The starting design is an antibody Fv that sits against the strands and neighbouring loops of a bacterial multi-ubiquitin domain-containing protein. Nothing here has been measured experimentally: structures and effects on binding alike are computed predictions.

Target sequence: MAVEKDIEVEVWVNDKPVVLRGVRQTGASIKQAAITEGVRIDEDFVLSIELGGGRTKLVGDDDEVVVRAGERFLAIENDDNS

Starting Fv: VH: EVQLQQSGPELVKPGASVKMSCKASGYTFTGFVIHWVKQKPGQGLEWIGYIAIVDGETKYNEKFKGKATLTSDKSSSTAYMELSSLTSEDSAVYYCARGYLMAYWGQGTLVTVSA VL: DIVMTQSPATLSVTPGDRVSLSCRASQSVSDYLHWYRQKSHESPRLLIKYADQLMSGIPSRFSGSGSGSDFTLSINSVEPEDVGVYYCQNSKGNRFTFGSGTKLEIK

Predicted complex (target, then binder):
Amino acid sequence: MAVEKDIEVEVWVNDKPVVLRGVRQTGASIKQAAITEGVRIDEDFVLSIELGGGRTKLVGDDDEVVVRAGERFLAIENDDNS
Amino acid sequence: EVQLQQSGPELVKPGASVKMSCKASGYTFTGFVIHWVKQKPGQGLEWIGYIAIVDGETKYNEKFKGKATLTSDKSSSTAYMELSSLTSEDSAVYYCARGYLMAYWGQGTLVTVSA
Amino acid sequence: DIVMTQSPATLSVTPGDRVSLSCRASQSVSDYLHWYRQKSHESPRLLIKYADQLMSGIPSRFSGSGSGSDFTLSINSVEPEDVGVYYCQNSKGNRFTFGSGTKLEIK
């Protein structure tokens, strides 16, 4: 698609804005962009996308996502204890 | 590279309306929000609201609901703000700014409300 | 609404002085606190995001600290080019509230 190259979109990760280059992303690439922009997470956090109505969907590191400006992601520490 | 070019100064009468523009260039217009910020002469900054260009969704500071209306035109990469029922309290410089963190600002539009 | 209170309102200094500007939120904003500087006749410029993260191109003499409701912007050796009005701004809850500003001037 001609409009996909060099497209920048601003999304949210943990209520902090993150600029993504390209609309085709993975869970890993979204977390990496967030870390670069100062969101206090690391690559081991579990990423989810908010779907509205309180619903979320997990986004694995290798899962492909087509992002849209204003979409909201939540990255949570990967902690199995309680 | 990223530029927000705002329309020129406005001298208007009380009770009238004014519509100002903020033309964006150097980035994907639909990828970011545009904020509007008021600054009365010699005073601080006051957030008016933003518009999400992708879908036109707006969020307003409650103080400016009914005073300010935010719109955009994707085809011209331009955001607009209209101020209605002008009074002397509306005399100010109005800035547009790109992105949730407001990292890029226009140069401001001076509005002077004078009888 | 969260009220952002800045002090002092005006700070007059000599070049080389170490200065601290205070910003207090009426309720916790976590680290969703940012600092801008506005020079005379210019648009504001974002200096520090998330309390303590310097934006690219901002001199290392600037620093930020704090979390929750009490925040500080520090300049460890003021230069004449640092004059202007400094605003803190919270963005918690996708609401954007500026403080009243601190004017920094040279004696």
């Amino acid at each position: 698609m001609a409009v996909e190259k060099d497209i920048e979109v601003e999304v949210w990760v943990n209520d902090k804005p993150v600029v993504l280059r390209g609309v085709r992303q993975t869970g890993a690439s979204i977390k990496q962009a967030a870390i670069t922009e100062g969101v206090r997470i690391d690559e081991d956090f579990v990423l989810s996308i908010e779907l509205g109505g309180g619903r979320t969907k997990l986004v694995g590191d290798d899962d492909e996502v087509v992002v849209r400006a204003g979409e909201r992601f939540l990255a949570i520490e990967n902690d199995d204890n309680s | 590279e990223v530029q927000l070019q705002q329309s020129g100064p406005e001298l208007v009468k009380p009770g009238a309306s004014v519509k100002m523009s903020c033309k964006a260039s150097g980035y994907t217009f639909t990828g970011f929000v545009i904020h509007w910020v008021k600054q009365k002469p010699g005073q601080g900054l006051e957030w008016i609201g933003y518009i999400a260009i992708v879908d036109g969704e707006t969020k307003y500071n409650e103080k400016f609901k009914g005073k300010a209306t935010l719109t955009s035109d994707k085809s011209s990469s331009t955001a607009y703000m209209e101020l209605s029922s002008l009074t002397s309290e509306d005399s100010a410089v109005y800035y547009c700014a790109r992105g949730y963190l407001m990292a890029y600002w226009g140069q401001g539009t001076l509005v002077t409300v004078s009888a | 609404d969260i009220v952002m209170t800045q002090s002092p309102a005006t700070l007059s200094v000599t070049p080389g002085d170490r200065v601290s500007l205070s910003c207090r939120a009426s309720q916790s904003v976590s680290d969703y606190l940012h600092w801008y500087r506005q020079k005379s006749h210019e648009s504001p410029r974002l200096l520090i995001k998330y309390a303590d993260q310097l934006m690219s191109g901002i001199p290392s003499r600037f620093s930020g600290s704090g979390s929750g409701s009490d925040f500080t912007l520090s300049i460890n050796s003021v230069e004449p080019e640092d004059v202007g009005v400094y605003y803190c701004q919270n963005s918690k809850g996708n609401r954007f509230t500026f403080g009243s500003g601190t004017k920094l001037e040279i004696k």

Binder residues are marked HC (heavy chain) or LC (light chain), and unmarked residues belong to the target. Numbering runs sequentially along each chain.

CDR-H1 lies along the target strand carrying Glu8 and Glu10, while CDR-H3 reaches Glu10, Trp12 and Pro17. The light chain gathers around Lys16, which forms a salt bridge with LC Asp31, and also hydrogen-bonds to the backbone of Glu37 and Gly38. Each mutant is built on, and compared with, the best design so far, called the incumbent.

The first mutant is HC Y100N/LC Y32D. HC Tyr100 lies against Glu10, Trp12 and Pro17, hydrogen-bonding to Trp12 and, through its backbone, to Glu10. LC Tyr32 rests on Asp15 and Lys16 and bonds to the Asn14 backbone. Were the binder to take on these swaps, the predicted result would be an improvement in binding, and both are carried forward. HC Asn100 keeps the backbone bond and touches Val19, while LC Asp32 forms a salt bridge with Lys16. The added charge pairing may outweigh the lost aromatic contacts, although neither swap is tested alone.

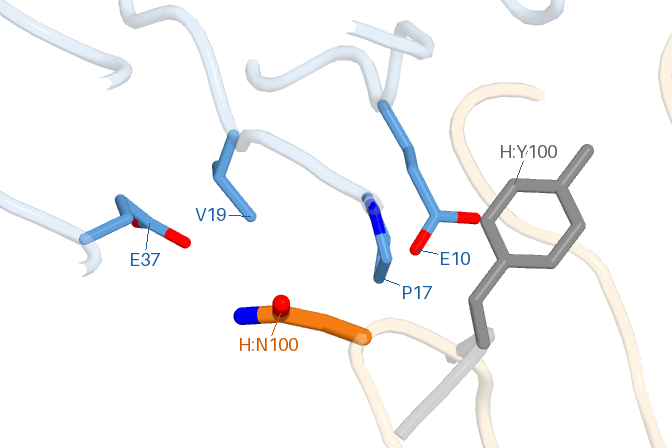
HC Y100N near target Glu10, Pro17, Val19 and Glu37, with the earlier binder laid onto the new pose (old side chain gray, new orange, target blue). Dashes in these pictures mark polar contacts in a single prediction; a bond that most other predictions lack is treated as absent in the text.

HC F32Y/HC L101G/LC D32G alters the phenylalanine lying over Glu8, Glu10 and Val19, the leucine on Pro17, and the aspartate paired with Lys16. In this variant, the binder's predicted hold on the target is far weaker. No reliable pose emerges. The glycines remove a nonpolar contact and a salt bridge together, so the added hydroxyl need not be responsible.

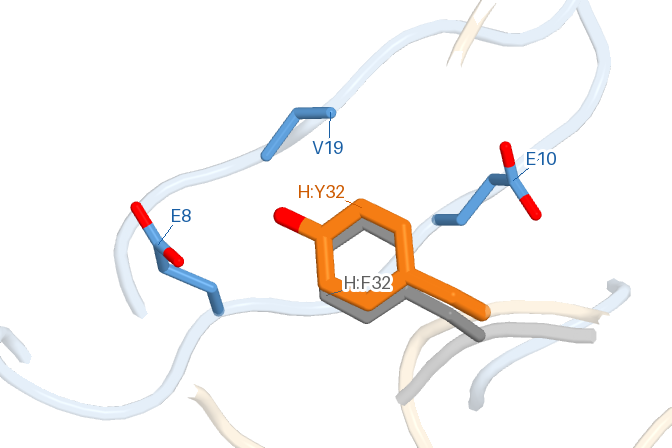
HC F32Y overlaid on the incumbent's pose, with target Glu8, Glu10 and Val19.

In HC Y27R/HC V54G/HC G99R, the tyrosine has no consistent target contact, the valine rests on Ala69, and the glycine grazes Glu10. In terms of predicted binding, the swaps make the binder far inferior to the incumbent. Its placement becomes uncertain. Arginine might seem a natural partner for Glu10, but the base of CDR-H3 may lack room for it.

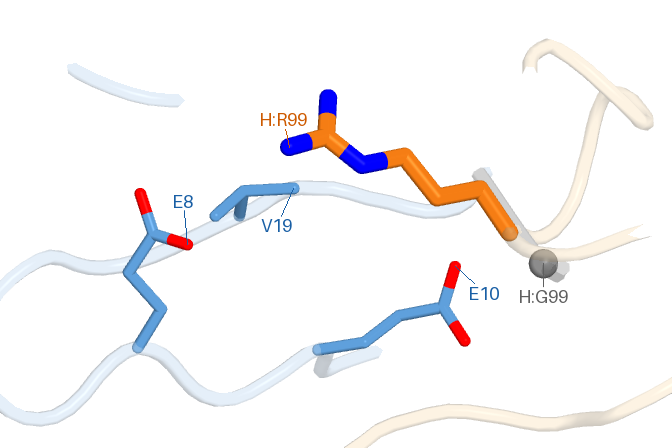
HC G99R overlaid on the incumbent's pose, with target Glu8, Glu10 and Val19.

HC Y50S/HC G99L replaces residues that only brush Arg72 and Glu10, respectively. Were the binder to adopt the pair, the computed result would be a large loss of binding. Neither new side chain engages the target steadily. HC Asn100 loses its Glu10 backbone bond and trades Val19 for Pro17, while HC Leu101 meets Glu37. This suggests that CDR-H3 is displaced, perhaps by the bulk added at HC 99.

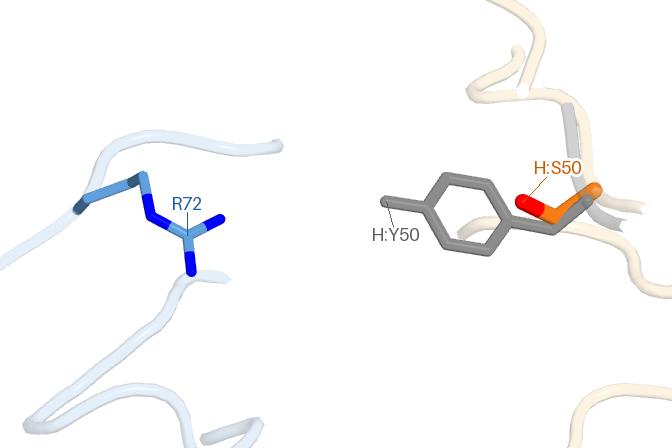
HC Y50S, shown with target Arg72.

HC G31Y/HC G99P changes two glycines near Glu10: the first bonds to it backbone to backbone, and the second just reaches it. In this mutant, the modelled hold on the target is much weaker. The complex has no dependable arrangement. Proline restricts the backbone and could distort CDR-H3, which leaves the tyrosine's own effect unknown.

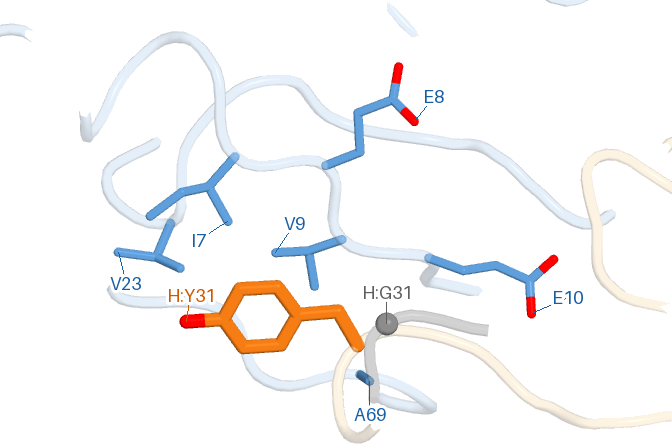
HC G31Y, shown with target Ile7, Glu8, Val9, Glu10, Val23 and Ala69.

HC G31H/LC Y50R/LC N94D changes that same backbone-bonded glycine, a tyrosine against Lys16 and Gly38, and an asparagine on Trp12. For binding the target, the combination is predicted to be superior to the incumbent, and all three swaps are kept. HC His31 preserves the Glu10 bond, lies along Glu8 and Val9, and bonds to the Glu8 backbone. LC Arg50 stays against Lys16 and bonds to the backbone of Pro17 and Glu37, while LC Asp94 pairs with Arg72. HC Asn100 shifts from Val19 toward Glu10 and Trp12, and LC Asp52 loses a salt bridge with Arg40. The gain plausibly comes from hydrogen-bond donors finding exposed target carbonyls, together with the new charge pair.

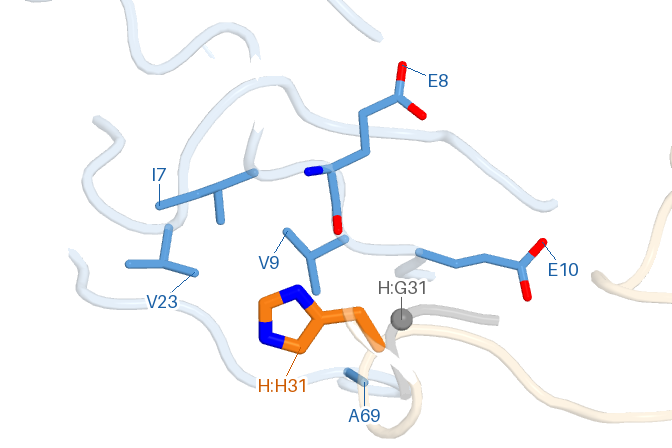
HC G31H, shown with target Ile7, Glu8, Val9, Glu10, Val23 and Ala69.

HC F32W/HC V54L enlarges the ring over Glu8, Glu10 and Val19 and the valine that now touches Arg68 and Ala69. Were the binder to carry both, the expected result would be a large loss of binding. HC Trp32 keeps the same partners, and HC Leu54 retains Arg68 but leaves Ala69. So modest a change in contacts does not explain the drop.

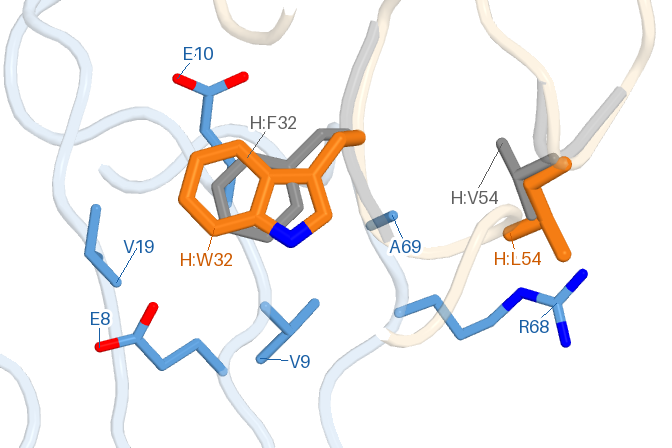
HC F32W/HC V54L, shown with target Glu8, Val9, Glu10, Val19, Arg68 and Ala69.

HC L101H/LC D32N swaps the leucine on Pro17 and the aspartate bridging to Lys16. In this variant, the binder's predicted grip is far weaker. No convincing pose is found. Asparagine keeps the shape of aspartate without its charge, and histidine is a more polar neighbour for the proline ring, so either could contribute.

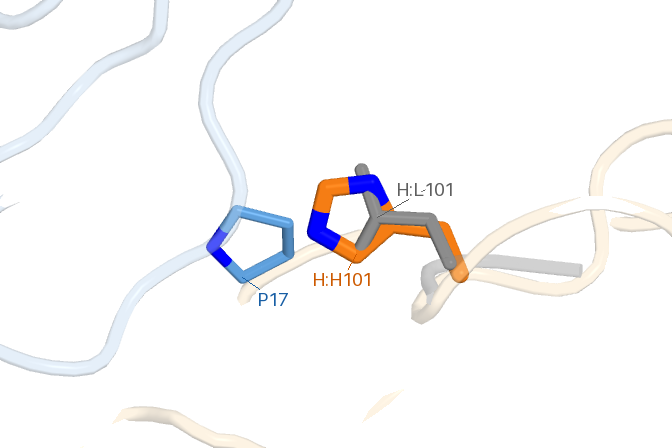
HC L101H overlaid on the incumbent's pose, with target Pro17.

HC V54E/LC V29I/LC F96Y changes the valine beside Arg68 and Ala69, along with two residues lacking steady target contact. In terms of computed binding, this leaves the binder well below the incumbent. Its position is unresolved, so there is no evidence that HC Glu54 pairs with Arg68. The known contacts offer no clear cause.

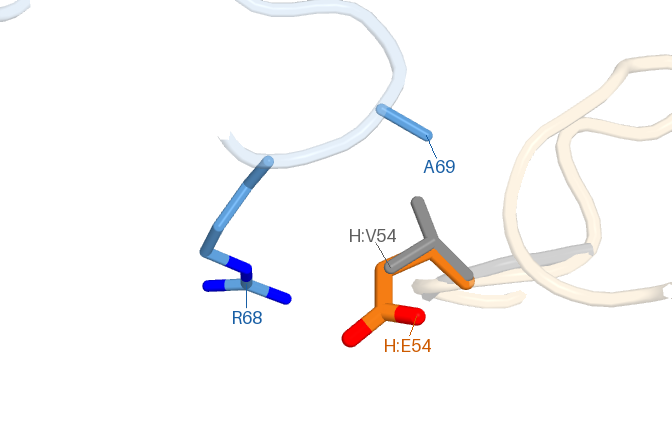
HC V54E overlaid on the incumbent's pose, with target Arg68 and Ala69.

HC F32L/HC L101R/LC D94R replaces the ring over Glu8, Glu10 and Val19, the leucine on Pro17, and the partner of Arg72. Were the binder to take these on, the predicted result would be a severe loss of binding. The mutant cannot be placed with confidence. Reversing the charge facing Arg72 probably introduces repulsion, while two nonpolar contacts are disturbed as well.

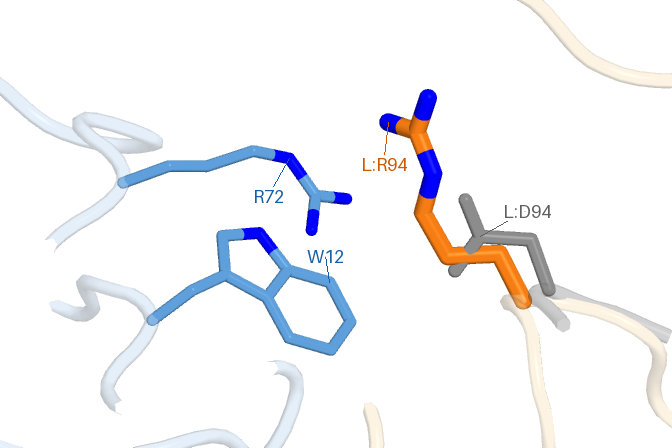
LC D94R overlaid on the incumbent's pose, with target Trp12 and Arg72.

In HC F32I/HC N100K/LC D31T, the phenylalanine covers Glu8, Glu10 and Val19, the asparagine bonds to Glu10 beside Trp12 and Pro17, and the aspartate pairs with Lys16. With these swaps, the modelled hold is much weaker. No settled binding mode appears. Losing both an aromatic face and a salt bridge may cost more than lysine could recover near Glu10.

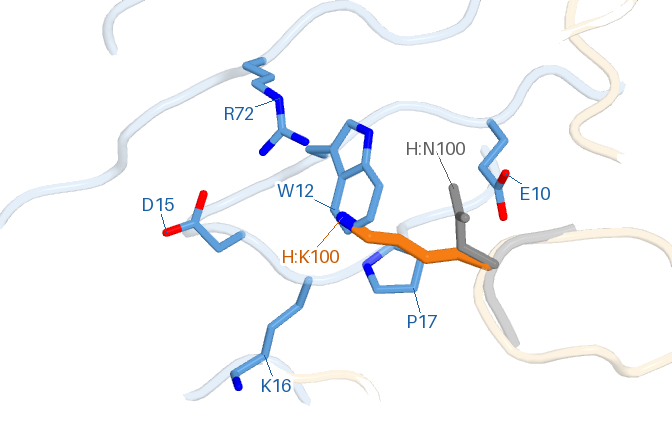
HC N100K overlaid on the incumbent's pose, with target Glu10, Trp12, Asp15, Lys16, Pro17 and Arg72.

HC G99D/HC L101S/LC S30G alters a glycine skimming Glu10, the leucine on Pro17, and a serine at the fringe of Lys16. As a binder of the target, the mutant is predicted to be far inferior to the incumbent. Its pose is unreliable. Aspartate may crowd or repel Glu10, and serine offers Pro17 little nonpolar surface.

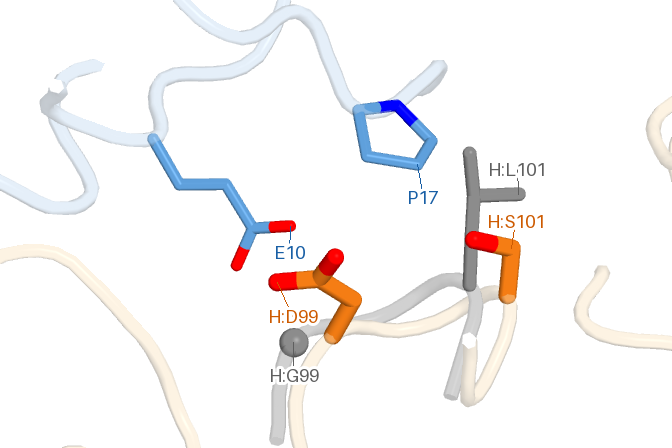
HC L101S/HC G99D overlaid on the incumbent's pose, with target Glu10 and Pro17.

HC V54Y/LC R50Y replaces the valine by Arg68 and Ala69 and the arginine that lies on Lys16 and bonds to the Pro17 and Glu37 backbone. Were the binder to take on both, the predicted result would be essentially no change in binding, so the incumbent stays. HC Tyr54 bonds to Trp12 and rests on Ala69 and Gly70. LC Tyr50 touches Lys16 and Gly38, with a backbone bond to Arg40. HC Asn100 gives up Trp12 and its side-chain bond to Glu10 for Val19 and Glu37. Gains and losses appear to cancel.

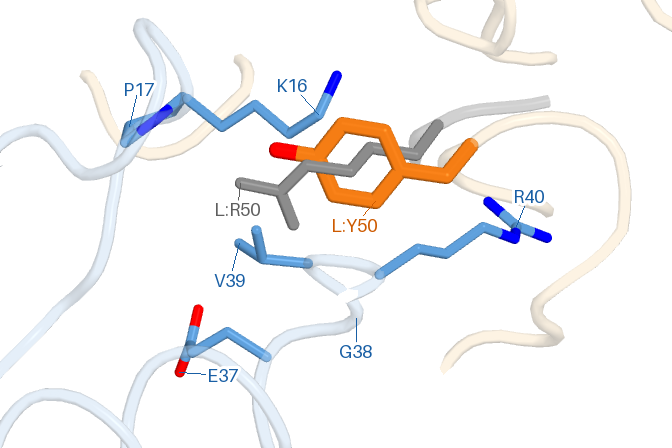
LC R50Y, shown with target Lys16, Pro17, Glu37, Gly38, Val39 and Arg40.

HC A52Q/HC N100H/LC F96Y changes the asparagine engaging Glu10, Trp12 and Pro17, plus an alanine and a phenylalanine with no regular target contact. In this variant, the predicted hold is stronger, and it becomes the incumbent. HC His100 keeps the backbone bond to Glu10 and lies against the same residues. HC Gln52 grazes Ala69 and Gly70, LC Tyr96 brushes Trp12, and LC Asp94 settles against Trp12. HC Val54 loosens from Ala69, and LC Gln53 loses its Gly38 bond. A closer fit around Trp12 may account for the gain, but no single swap can be credited.

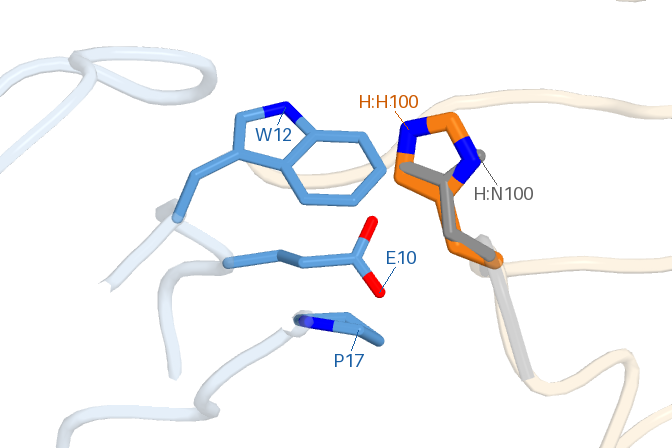
HC N100H, shown with target Glu10, Trp12 and Pro17.

HC V54L/HC G99R/LC D32K alters slight contacts with Ala69 and Glu10, respectively, and a salt bridge with Lys16. In terms of expected binding, the mutant falls far short of the incumbent. No trustworthy pose results. LC Lys32 would face a like charge in Lys16, and arginine may again crowd CDR-H3.

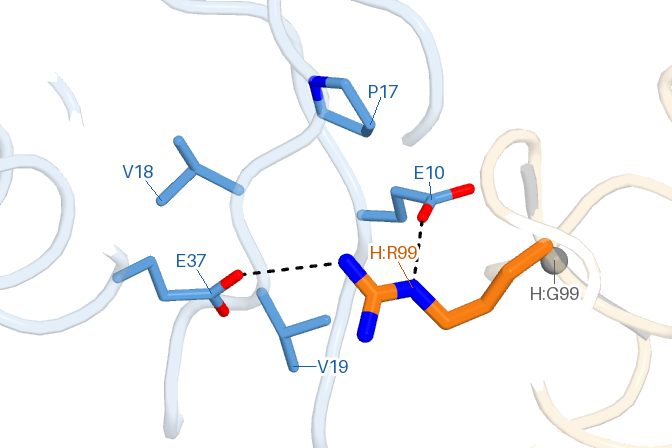
HC G99R, shown with target Glu10, Pro17, Val18, Val19 and Glu37.

HC Q52M/HC L101D swaps the glutamine at the edge of Ala69 and Gly70 and the leucine on Pro17. Were the binder to accept these, the computed result would be a loss of binding. HC Met52 makes the same faint contacts, and HC Val54 regains Ala69. HC Asp101 gives up Pro17 and brings a negative charge close to Glu10, making it the likelier cause.

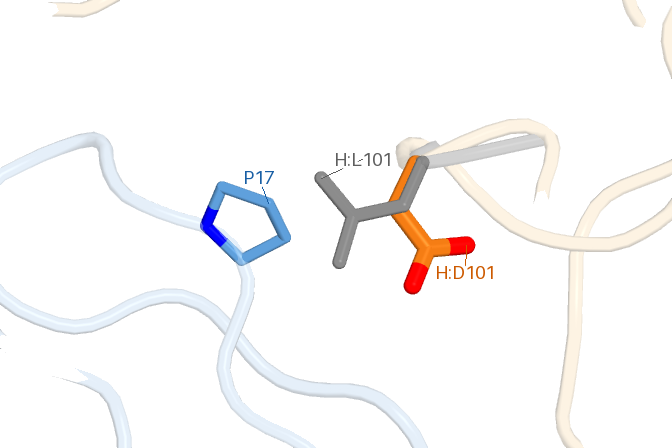
HC L101D, shown with target Pro17.

HC G99K/HC H100E/LC K49Y changes the glycine near Glu10, the histidine against Glu10, Trp12 and Pro17, and a framework lysine now paired with Glu37. In this mutant, the predicted hold is far weaker. The docking is uncertain. Glutamate beside Glu10, a lost salt bridge and added bulk at HC 99 are all plausible penalties.

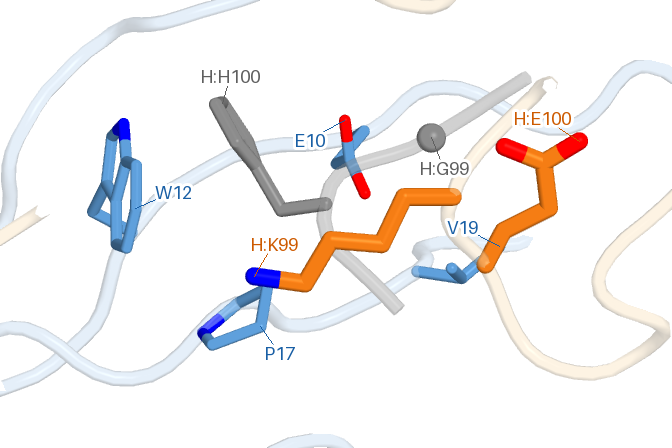
HC H100E/HC G99K overlaid on the incumbent's pose, with target Glu10, Trp12, Pro17 and Val19.

HC V33T/HC G99E replaces two residues in glancing contact with Glu10. For binding the target, the pair is predicted to make the binder far inferior to the incumbent. No firm pose is obtained. Threonine is close to valine in shape, so suspicion falls on the glutamate, which adds bulk and like charge near Glu10.

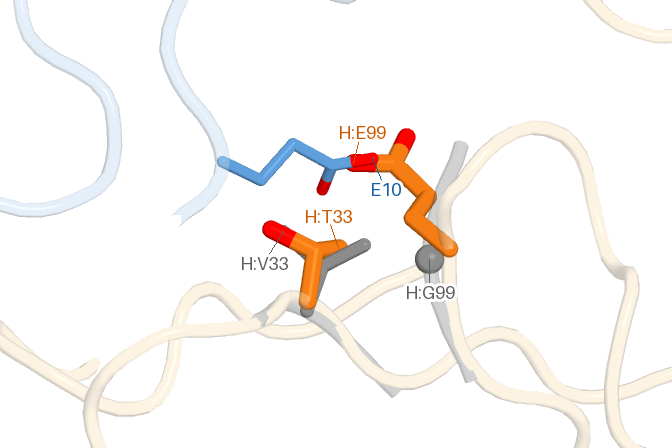
HC G99E/HC V33T overlaid on the incumbent's pose, with target Glu10.

The best design overall carries HC G31H/A52Q/Y100H and LC Y32D/Y50R/N94D/F96Y. It is predicted to bind far better than the start, with a confidently modelled interface.

Final Fv: VH: EVQLQQSGPELVKPGASVKMSCKASGYTFTHFVIHWVKQKPGQGLEWIGYIQIVDGETKYNEKFKGKATLTSDKSSSTAYMELSSLTSEDSAVYYCARGHLMAYWGQGTLVTVSA VL: DIVMTQSPATLSVTPGDRVSLSCRASQSVSDDLHWYRQKSHESPRLLIKRADQLMSGIPSRFSGSGSGSDFTLSINSVEPEDVGVYYCQNSKGDRYTFGSGTKLEIK

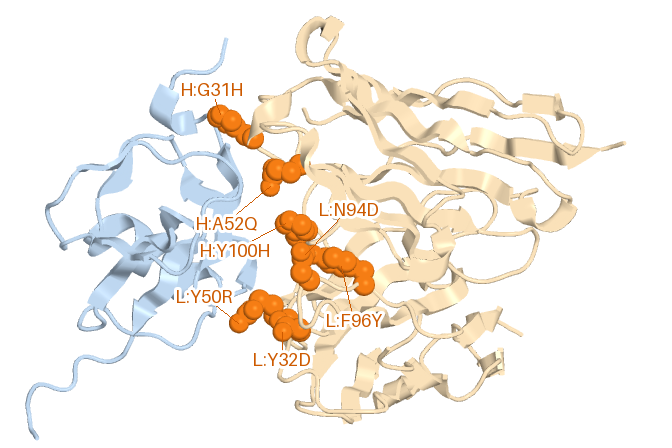
The final complex, with the target pale blue, the binder pale orange, and side chains that differ from the start as orange spheres.

The predictions favor a binder that follows the strand from Glu8 to Glu10, with backbone bonds from HC 31 and HC 100. Histidine suits both positions, supplying a compact ring that lies on Glu8 and Val9 at one and on Glu10, Trp12 and Pro17 at the other. Phenylalanine at HC 32 and leucine at HC 101 provide nonpolar cover for Val19 and Pro17. On the light chain, the favored arrangement has aspartates at LC 31 and LC 32 around Lys16, lysine at LC 49 facing Glu37, and aspartate at LC 94 by Trp12. Arginine at LC 50 bonds to the Glu37 backbone, although tyrosine there fares about as well when paired with HC Tyr54.

The predictions disfavor acidic CDR-H3 side chains near Glu10, removal or reversal of the charges around Lys16, and replacement of HC Phe32 or HC Leu101. Every mutant that replaces HC Gly99 is predicted to bind far worse, whatever the new charge, suggesting that the loop needs glycine's small size or flexibility. Because the swaps all come in combinations, these preferences remain inferences from recurring patterns.